The target is a DUF3347 domain-containing protein from Acinetobacter.

Target sequence: MKKLICVLALGLCSVSSFAAESALKAHSQQELEQKLEQSTQKHDAEMQAFLNSIDPKATQFTSQQSQHFCKITQGLINDMYAVLDQNRELLVEEDRKVTKQEFITQAVYEAPDYQSLQKMGVNCKLK

Starting binder sequence: EKKISIKAIILIFAIVNFPRVLYLFDKDEFKKLFGVDDDDDDEDLEEILAKLFKKLKKYFLNQ

Predicted structure:
């Protein structure tokens, strides 16, 4: 077993300036998945609380509710893109240069469920 | 080493909130978009989404 080598490597690496990069940086597909899940937890809780506050018989948002929904969506996009941007080398080659606007377009504007919500009056102007 | 596509990232994390709102406002449109033909309605939304996204996540991430 190579336990001694792992212990020495961890000791040396943990002293450096990895603390800031390790917040978003991943070193495998599995670690990237975990960081993406972590980045969504706050926003998932906000969305759940928001939706729980709405009349269960509602069929559309009020204008103020739509603005709140879009704010939560913007925060989710920002946090997921930040993780994506720090880990482009873990993406397939065709996606490594994706811009934030392209991410927003594909994740939100081109999503069929979002397009259905637009017909119900939801119009998020995401950046 | 395995690589991930942006479509898989989008599917796993960003989509969950839009489907929840759609299910609240228009359950029939939700079922149409996600190919859900379950008329018994015993499953709640989170069970439906968990099954769907587990299947898609496996397809995109663990190939």
């Amino acid at each position: 077993m190579k336990k001694l080598i792992c212990v020495l490597a961890l000791g040396l690496c943990s002293v450096s300036s990895f603390a800031a990069e390790s917040a978003l940086k991943a070193h495998s597909q599995q670690e990237l998945e975990q960081k993406l899940e972590q980045s969504t937890q706050k926003h998932d809780a906000e969305m759940q609380a928001f939706l729980n506050s709405i009349d269960p018989k509602a069929t559309q948002f009020t204008s103020q509710q739509s603005q709140h929904f879009c704010k939560i969506t913007q925060g989710l996009i920002n946090d997921m893109y930040a993780v994506l941007d720090q880990n482009r080398e873990l993406l397939v080659e065709e996606d490594r240069k994706v811009t934030k606007q392209e991410f927003i377009t594909q994740a939100v504007y081109e999503a069929p469920d979002y397009q259905s919500l637009q017909k119900m009056g939801v119009n998020c102007k995401l950046k | 080493e395995k690589k991930i596509s942006i479509k898989a990232i989008i599917l796993i994390f960003a989509i969950v909130n839009f489907p929840r709102v759609l299910y609240l406002f228009d359950k029939d449109e939700f079922k149409k978009l996600f190919g859900v033909d379950d008329d018994d309605d015993d499953e709640d939304l989170e069970e439906i989404l968990a099954k769907l996204f587990k299947k898609l996540k496996k397809y995109f991430l663990n190939q």

All structures and binding effects described here are computed predictions, and none has been measured.

## Round 1: A14M

A14, in the binder's first helix, makes no steady contact with the target. Changing it to methionine is predicted to leave binding about the same, so the starting design remains the current lead. M14 only grazes target A107 and D113, probably burying too little surface to matter.

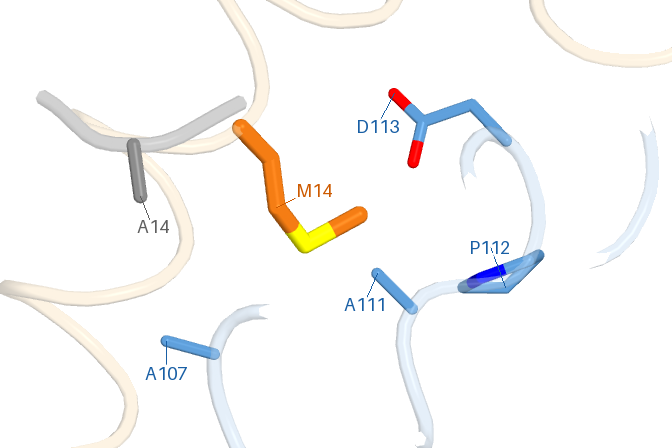
A14M near target A107, P112 and D113, with the old binder laid onto the new pose; in the close-ups, old side chains are gray, new ones orange and target residues blue. These views use one predicted model apiece and draw its polar contacts as dashes; the text follows the consensus of the predictions, so the two can differ.

## Round 2: I4V and I9F

Binder I4, in the N-terminal loop, rests on target L91 and forms backbone hydrogen bonds with L90 and V92. I9, in the first helix, touches target L36. With I4V and I9F together, the modelled interaction hardly shifts, and neither is kept.

V4 retains the backbone bonds, which need no particular side chain, and lies against target Q29 and L32. F9 reaches a broad hydrophobic patch including target L32, M80, L84 and F103. Why this wider contact brings no gain is unclear.

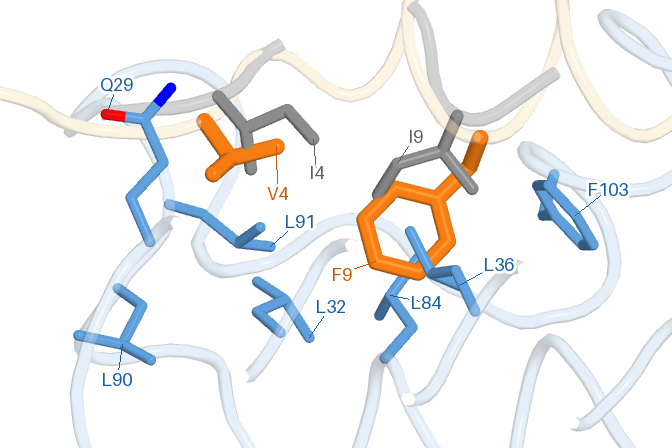
I4V and I9F with target Q29, L32, L36, L84, L90, L91 and F103.

## Round 3: K57R

K57, in the binder's third helix, lies against target E33 and forms salt bridges with E33 and E37. The predicted effect of K57R is neutral, and lysine stays. R57 pairs with E37 alone, which suggests that either positive side chain can serve beside this acidic surface.

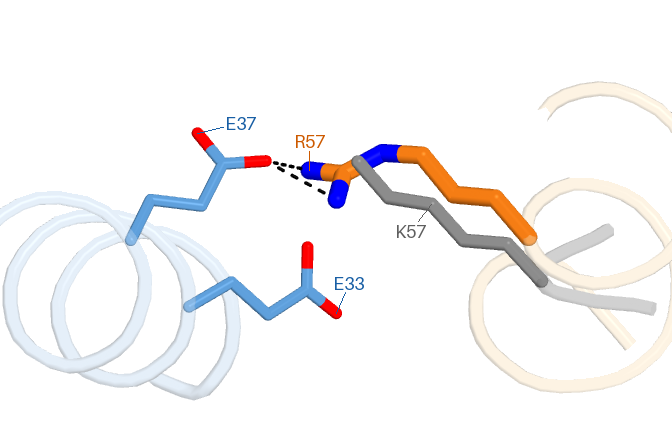
K57R beside target E33 and E37.

## Round 4: S5G

Binder loop residue S5 just brushes target V92 and D95. S5G is predicted to make little difference to binding and is set aside. Glycine sits by the same two residues, so the serine hydroxyl seems to contribute little.

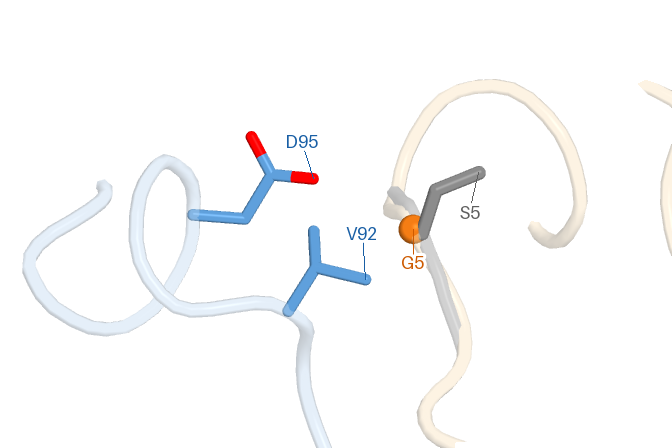
S5G beside target V92 and D95.

## Round 5: F18V

F18, in the binder's first helix, nestles among target F69, T73, V108, A111, D113, Y114 and L117. F18V is predicted to impair binding, and the current lead stands. Valine reaches only D113 and L117, while binder L22, L24 and D26 also lose contacts. The short, branched side chain probably cannot fill the largely hydrophobic pocket that held the ring.

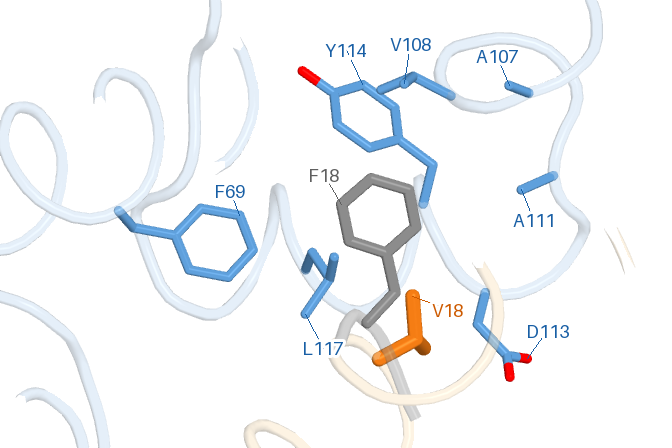
F18V among target F69, A107, V108, A111, D113, Y114 and L117.

## Round 6: I9L and L61E

This round pairs I9L, at the binder residue touching target L36, with L61E in the third helix. Binder L61 leans on target E33 and makes a backbone hydrogen bond to target Q29. Predicted binding is essentially unchanged, and both changes are dropped. L9 still meets L36, whereas E61 has no lasting contact, hinting that the contacts of L61 are dispensable here.

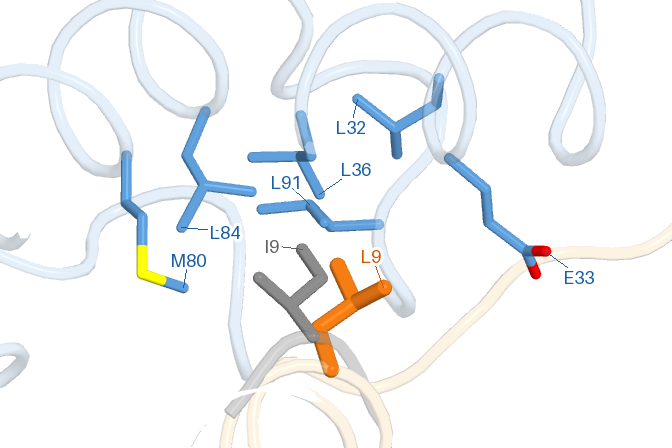
I9L with target L32, E33, L36, M80, L84 and L91.

## Round 7: P19D and F34M

P19 in the binder's first helix and F34 in its second both rest against target D113. After P19D and F34M, the modelled interaction is about as strong as before, and the current lead is retained. D19 places a negative charge near D113, and M34 scarcely reaches it. New contacts from binder I4 and V16 may offset these apparent drawbacks.

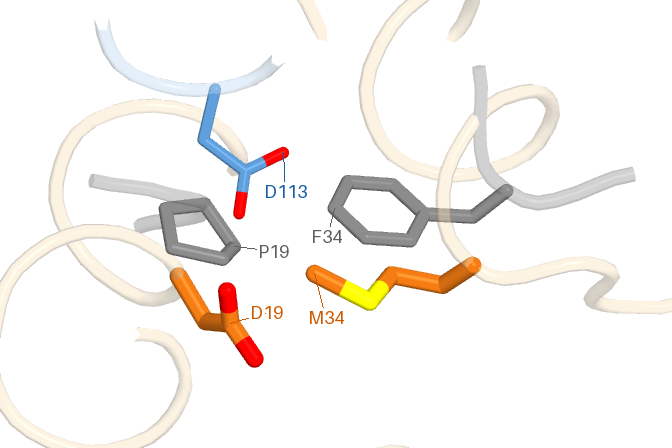
P19D and F34M around target D113.

## Round 8: F18M

Methionine replaces binder F18, the ring in the pocket lined by target F69, V108, Y114 and L117. The predicted effect is negative, so phenylalanine stays. M18 keeps target F69, D113, Y114 and L117 but misses T73, V108 and A111. Together with the valine result, this suggests that hydrophobicity alone is insufficient and that the pocket suits a broad, rigid ring.

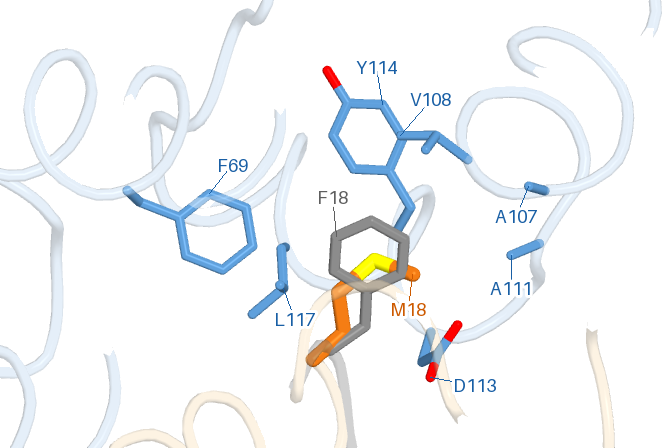
F18M among target F69, A107, V108, A111, D113, Y114 and L117.

## Round 9: F18R and R20Y

F18R alters the same pocket residue, and R20Y replaces a first-helix arginine that forms a salt bridge with target D44 and touches L51. The pair is predicted to diminish binding and is not carried forward.

No reliable pose emerges, so the new contacts are unknown. Burying a charge in a hydrophobic pocket and losing a salt bridge could each be costly, but their effects cannot be separated.

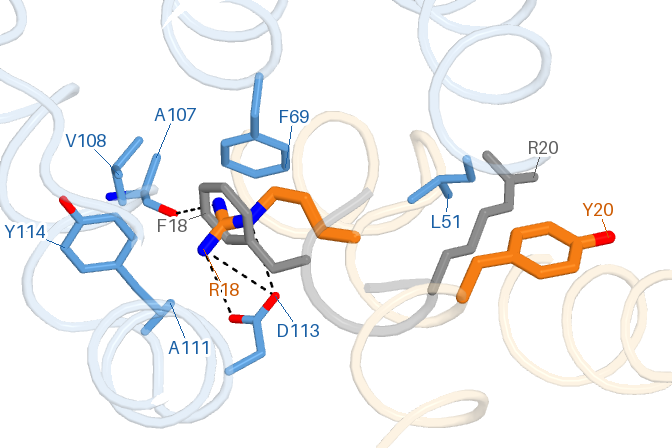
F18R and R20Y with target L51, F69, A107, V108, A111, D113 and Y114.

## Round 10: I9T

Binder I9, which contacts target L36, becomes the smaller, more polar threonine. Modelled binding holds roughly level, and isoleucine is kept. T9 touches target L36 and L84. Phenylalanine and leucine were also tolerated, each alongside another change, so this position appears undemanding.

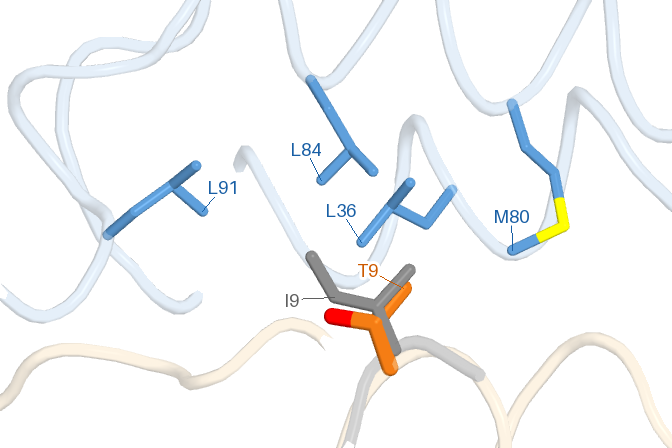
I9T with target L36, M80, L84 and L91.

## Round 11: L33F and F60I

L33, in the binder's second helix, lies on target P112 and D113, while F60, in the third, has no stable target contact. L33F and F60I together are predicted to boost binding greatly, and this design becomes the current lead.

F33 keeps the same partners, and an aromatic face is well suited to lying on proline. I60 meets target E33 and makes a backbone hydrogen bond to target Q29. Elsewhere, binder V16 gains target T40 and L76, while F18 loses F69, T73 and V108. The binder may be settling into a better overall fit, but neither change can be credited alone.

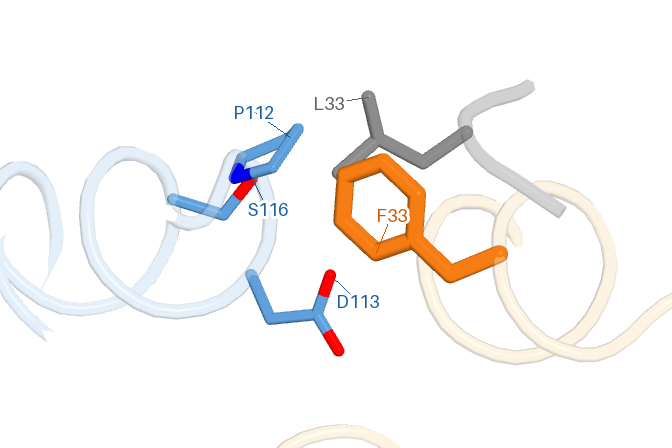
L33F with target P112, D113 and S116.

## Round 12: I12V and F25K

Both changes fall in the binder's first helix. I12 touches target L36 and M80, and F25 spreads over target I54, A58, T59, Q60, F61 and M120. With I12V and F25K, the modelled interaction gets much weaker, and the current lead is unchanged.

V12 keeps only M80, and K25 leaves the ring's site to graze target S116. Losing that broad nonpolar contact is the likelier cause, although the shorter valine may contribute.

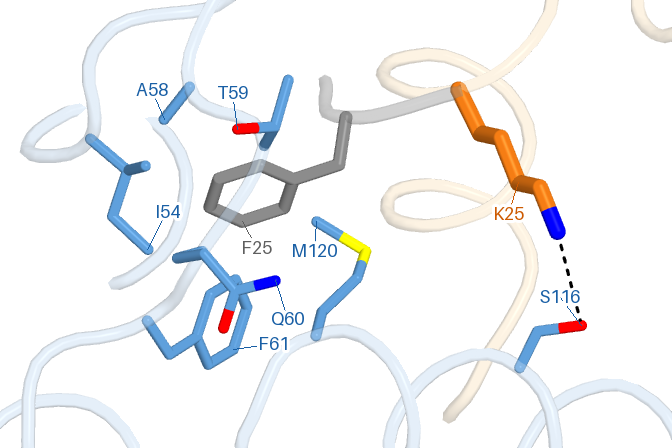
F25K with target I54, A58, T59, Q60, F61, S116 and M120.

## Round 13: R20L and F25Y

In the current lead, binder R20 pairs with target D44 and touches Q48, and F25 covers the patch around target I54, F61 and M120. The predicted effect of R20L with F25Y is strongly negative, and both are discarded.

L20 touches target L51 but cannot form the salt bridge. Y25 retains only M120, perhaps because its hydroxyl is poorly accommodated in the ring's former site. Either loss could account for the decline.

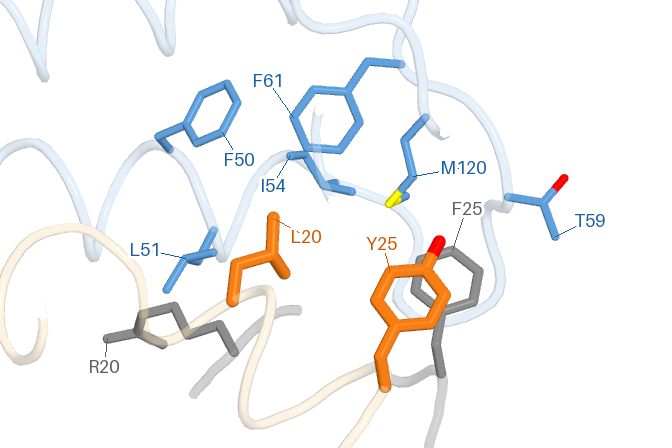
R20L and F25Y with target F50, L51, I54, T59, F61 and M120, with the old binder laid onto the new pose.

## Round 14: V21F

V21, in the binder's first helix, sits against target L51, F61, F69 and L117. V21F is predicted to improve binding and joins the current lead.

F21 keeps L51, F61 and L117, gives up F69, and extends to S116 and M120. Binder D26 also gains a hydrogen bond to target S116. The larger ring probably fills this hydrophobic hollow more completely than valine does.

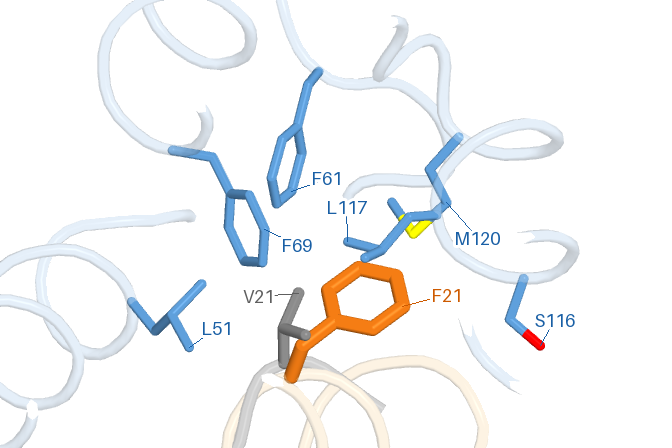
V21F among target L51, F61, F69, S116, L117 and M120.

## Round 15: I4M and F34Y

Binder I4 now touches target Q29 and L32 while keeping its backbone bonds to L90 and V92, and F34 makes only glancing contact with target D113. I4M with F34Y is predicted to have no appreciable effect, so the current lead carries on without them.

M4 preserves those contacts and adds target E33 and L36, and Y34 forms a hydrogen bond to D113. That bond may merely replace one to water, and the extra packing brings no evident benefit.

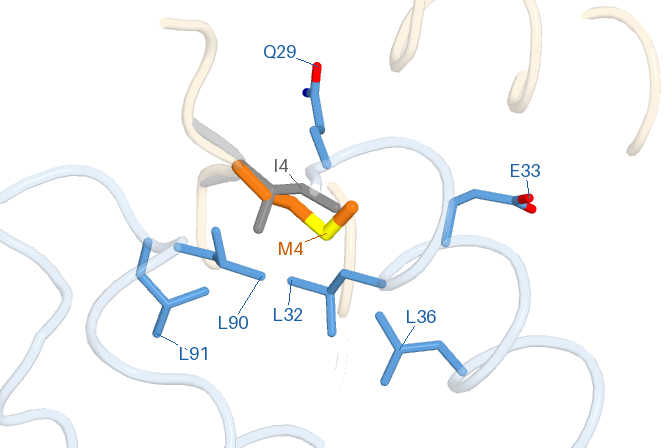
I4M with target Q29, L32, E33, L36, L90 and L91.

## Round 16: N17L and R20S

N17L and R20S change two polar residues in the binder's first helix. N17 hydrogen bonds to target T73, and R20 forms the salt bridge with target D44. The pair is predicted to impair binding severely and is not adopted.

The model gives no dependable pose. Leucine cannot supply the side-chain hydrogen bond and serine cannot supply the charge, so one or both may help hold the helix in place.

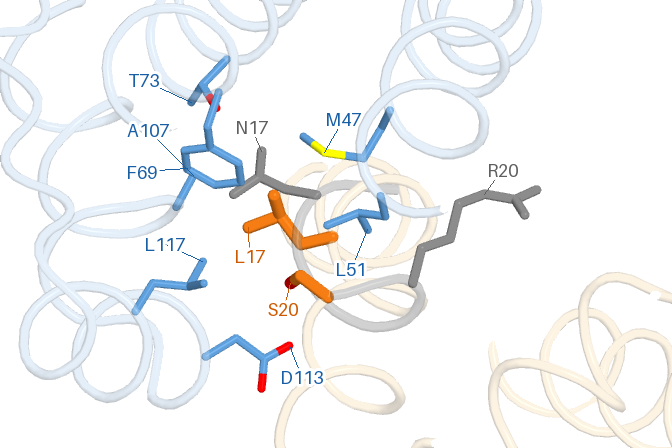
N17L and R20S with target M47, L51, F69, T73, A107, D113 and L117.

## What the target wants from a binder

The best design carries V21F, L33F and F60I. It has a confidently modelled interface and is predicted to bind far better than the starting design.

Final binder sequence: EKKISIKAIILIFAIVNFPRFLYLFDKDEFKKFFGVDDDDDDEDLEEILAKLFKKLKKYILNQ

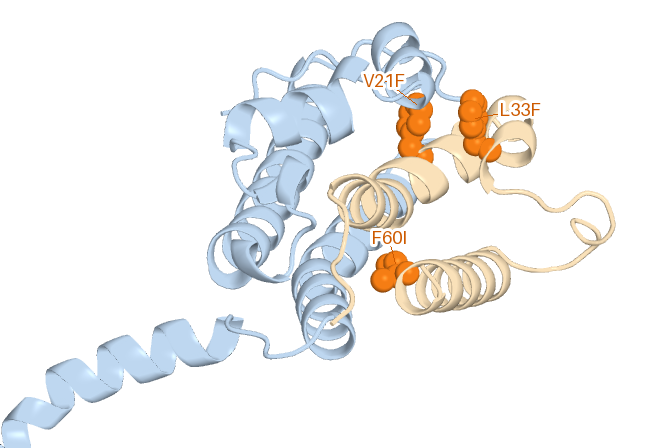
The whole final complex, with the target pale blue, the binder pale orange and the side chains that differ from the start as orange spheres.

The predictions favor a row of phenylalanines along the binder's first helix: F18 against target A111, Y114 and L117, F21 against L51, F61, L117 and M120, and F25 against I54, P56, F61 and M120. Single changes support the rings at 18 and 21, while the case for F25 rests on paired changes. Binder F33, on target P112 and D113, and I60, beside target Q29 and E33, are favored as a pair.

The predictions also favor keeping binder R20 opposite target D44, and possibly N17 opposite target T73. Every design lacking R20 fares worse, although each has a second change. The binder's backbone at position 4 bonds to target L90 and V92 with each side chain tried, position 57 accepts either lysine or arginine, and positions 5, 9 and 14 appear permissive.

The changes to avoid, on these predictions, are smaller or more flexible side chains at 18 and, less certainly, charge at 18 or polar groups at 25. Added contacts at 4, 9 and 34 bring no predicted gain in the pairings tried, whereas a larger ring in the hydrophobic hollow at 21 does.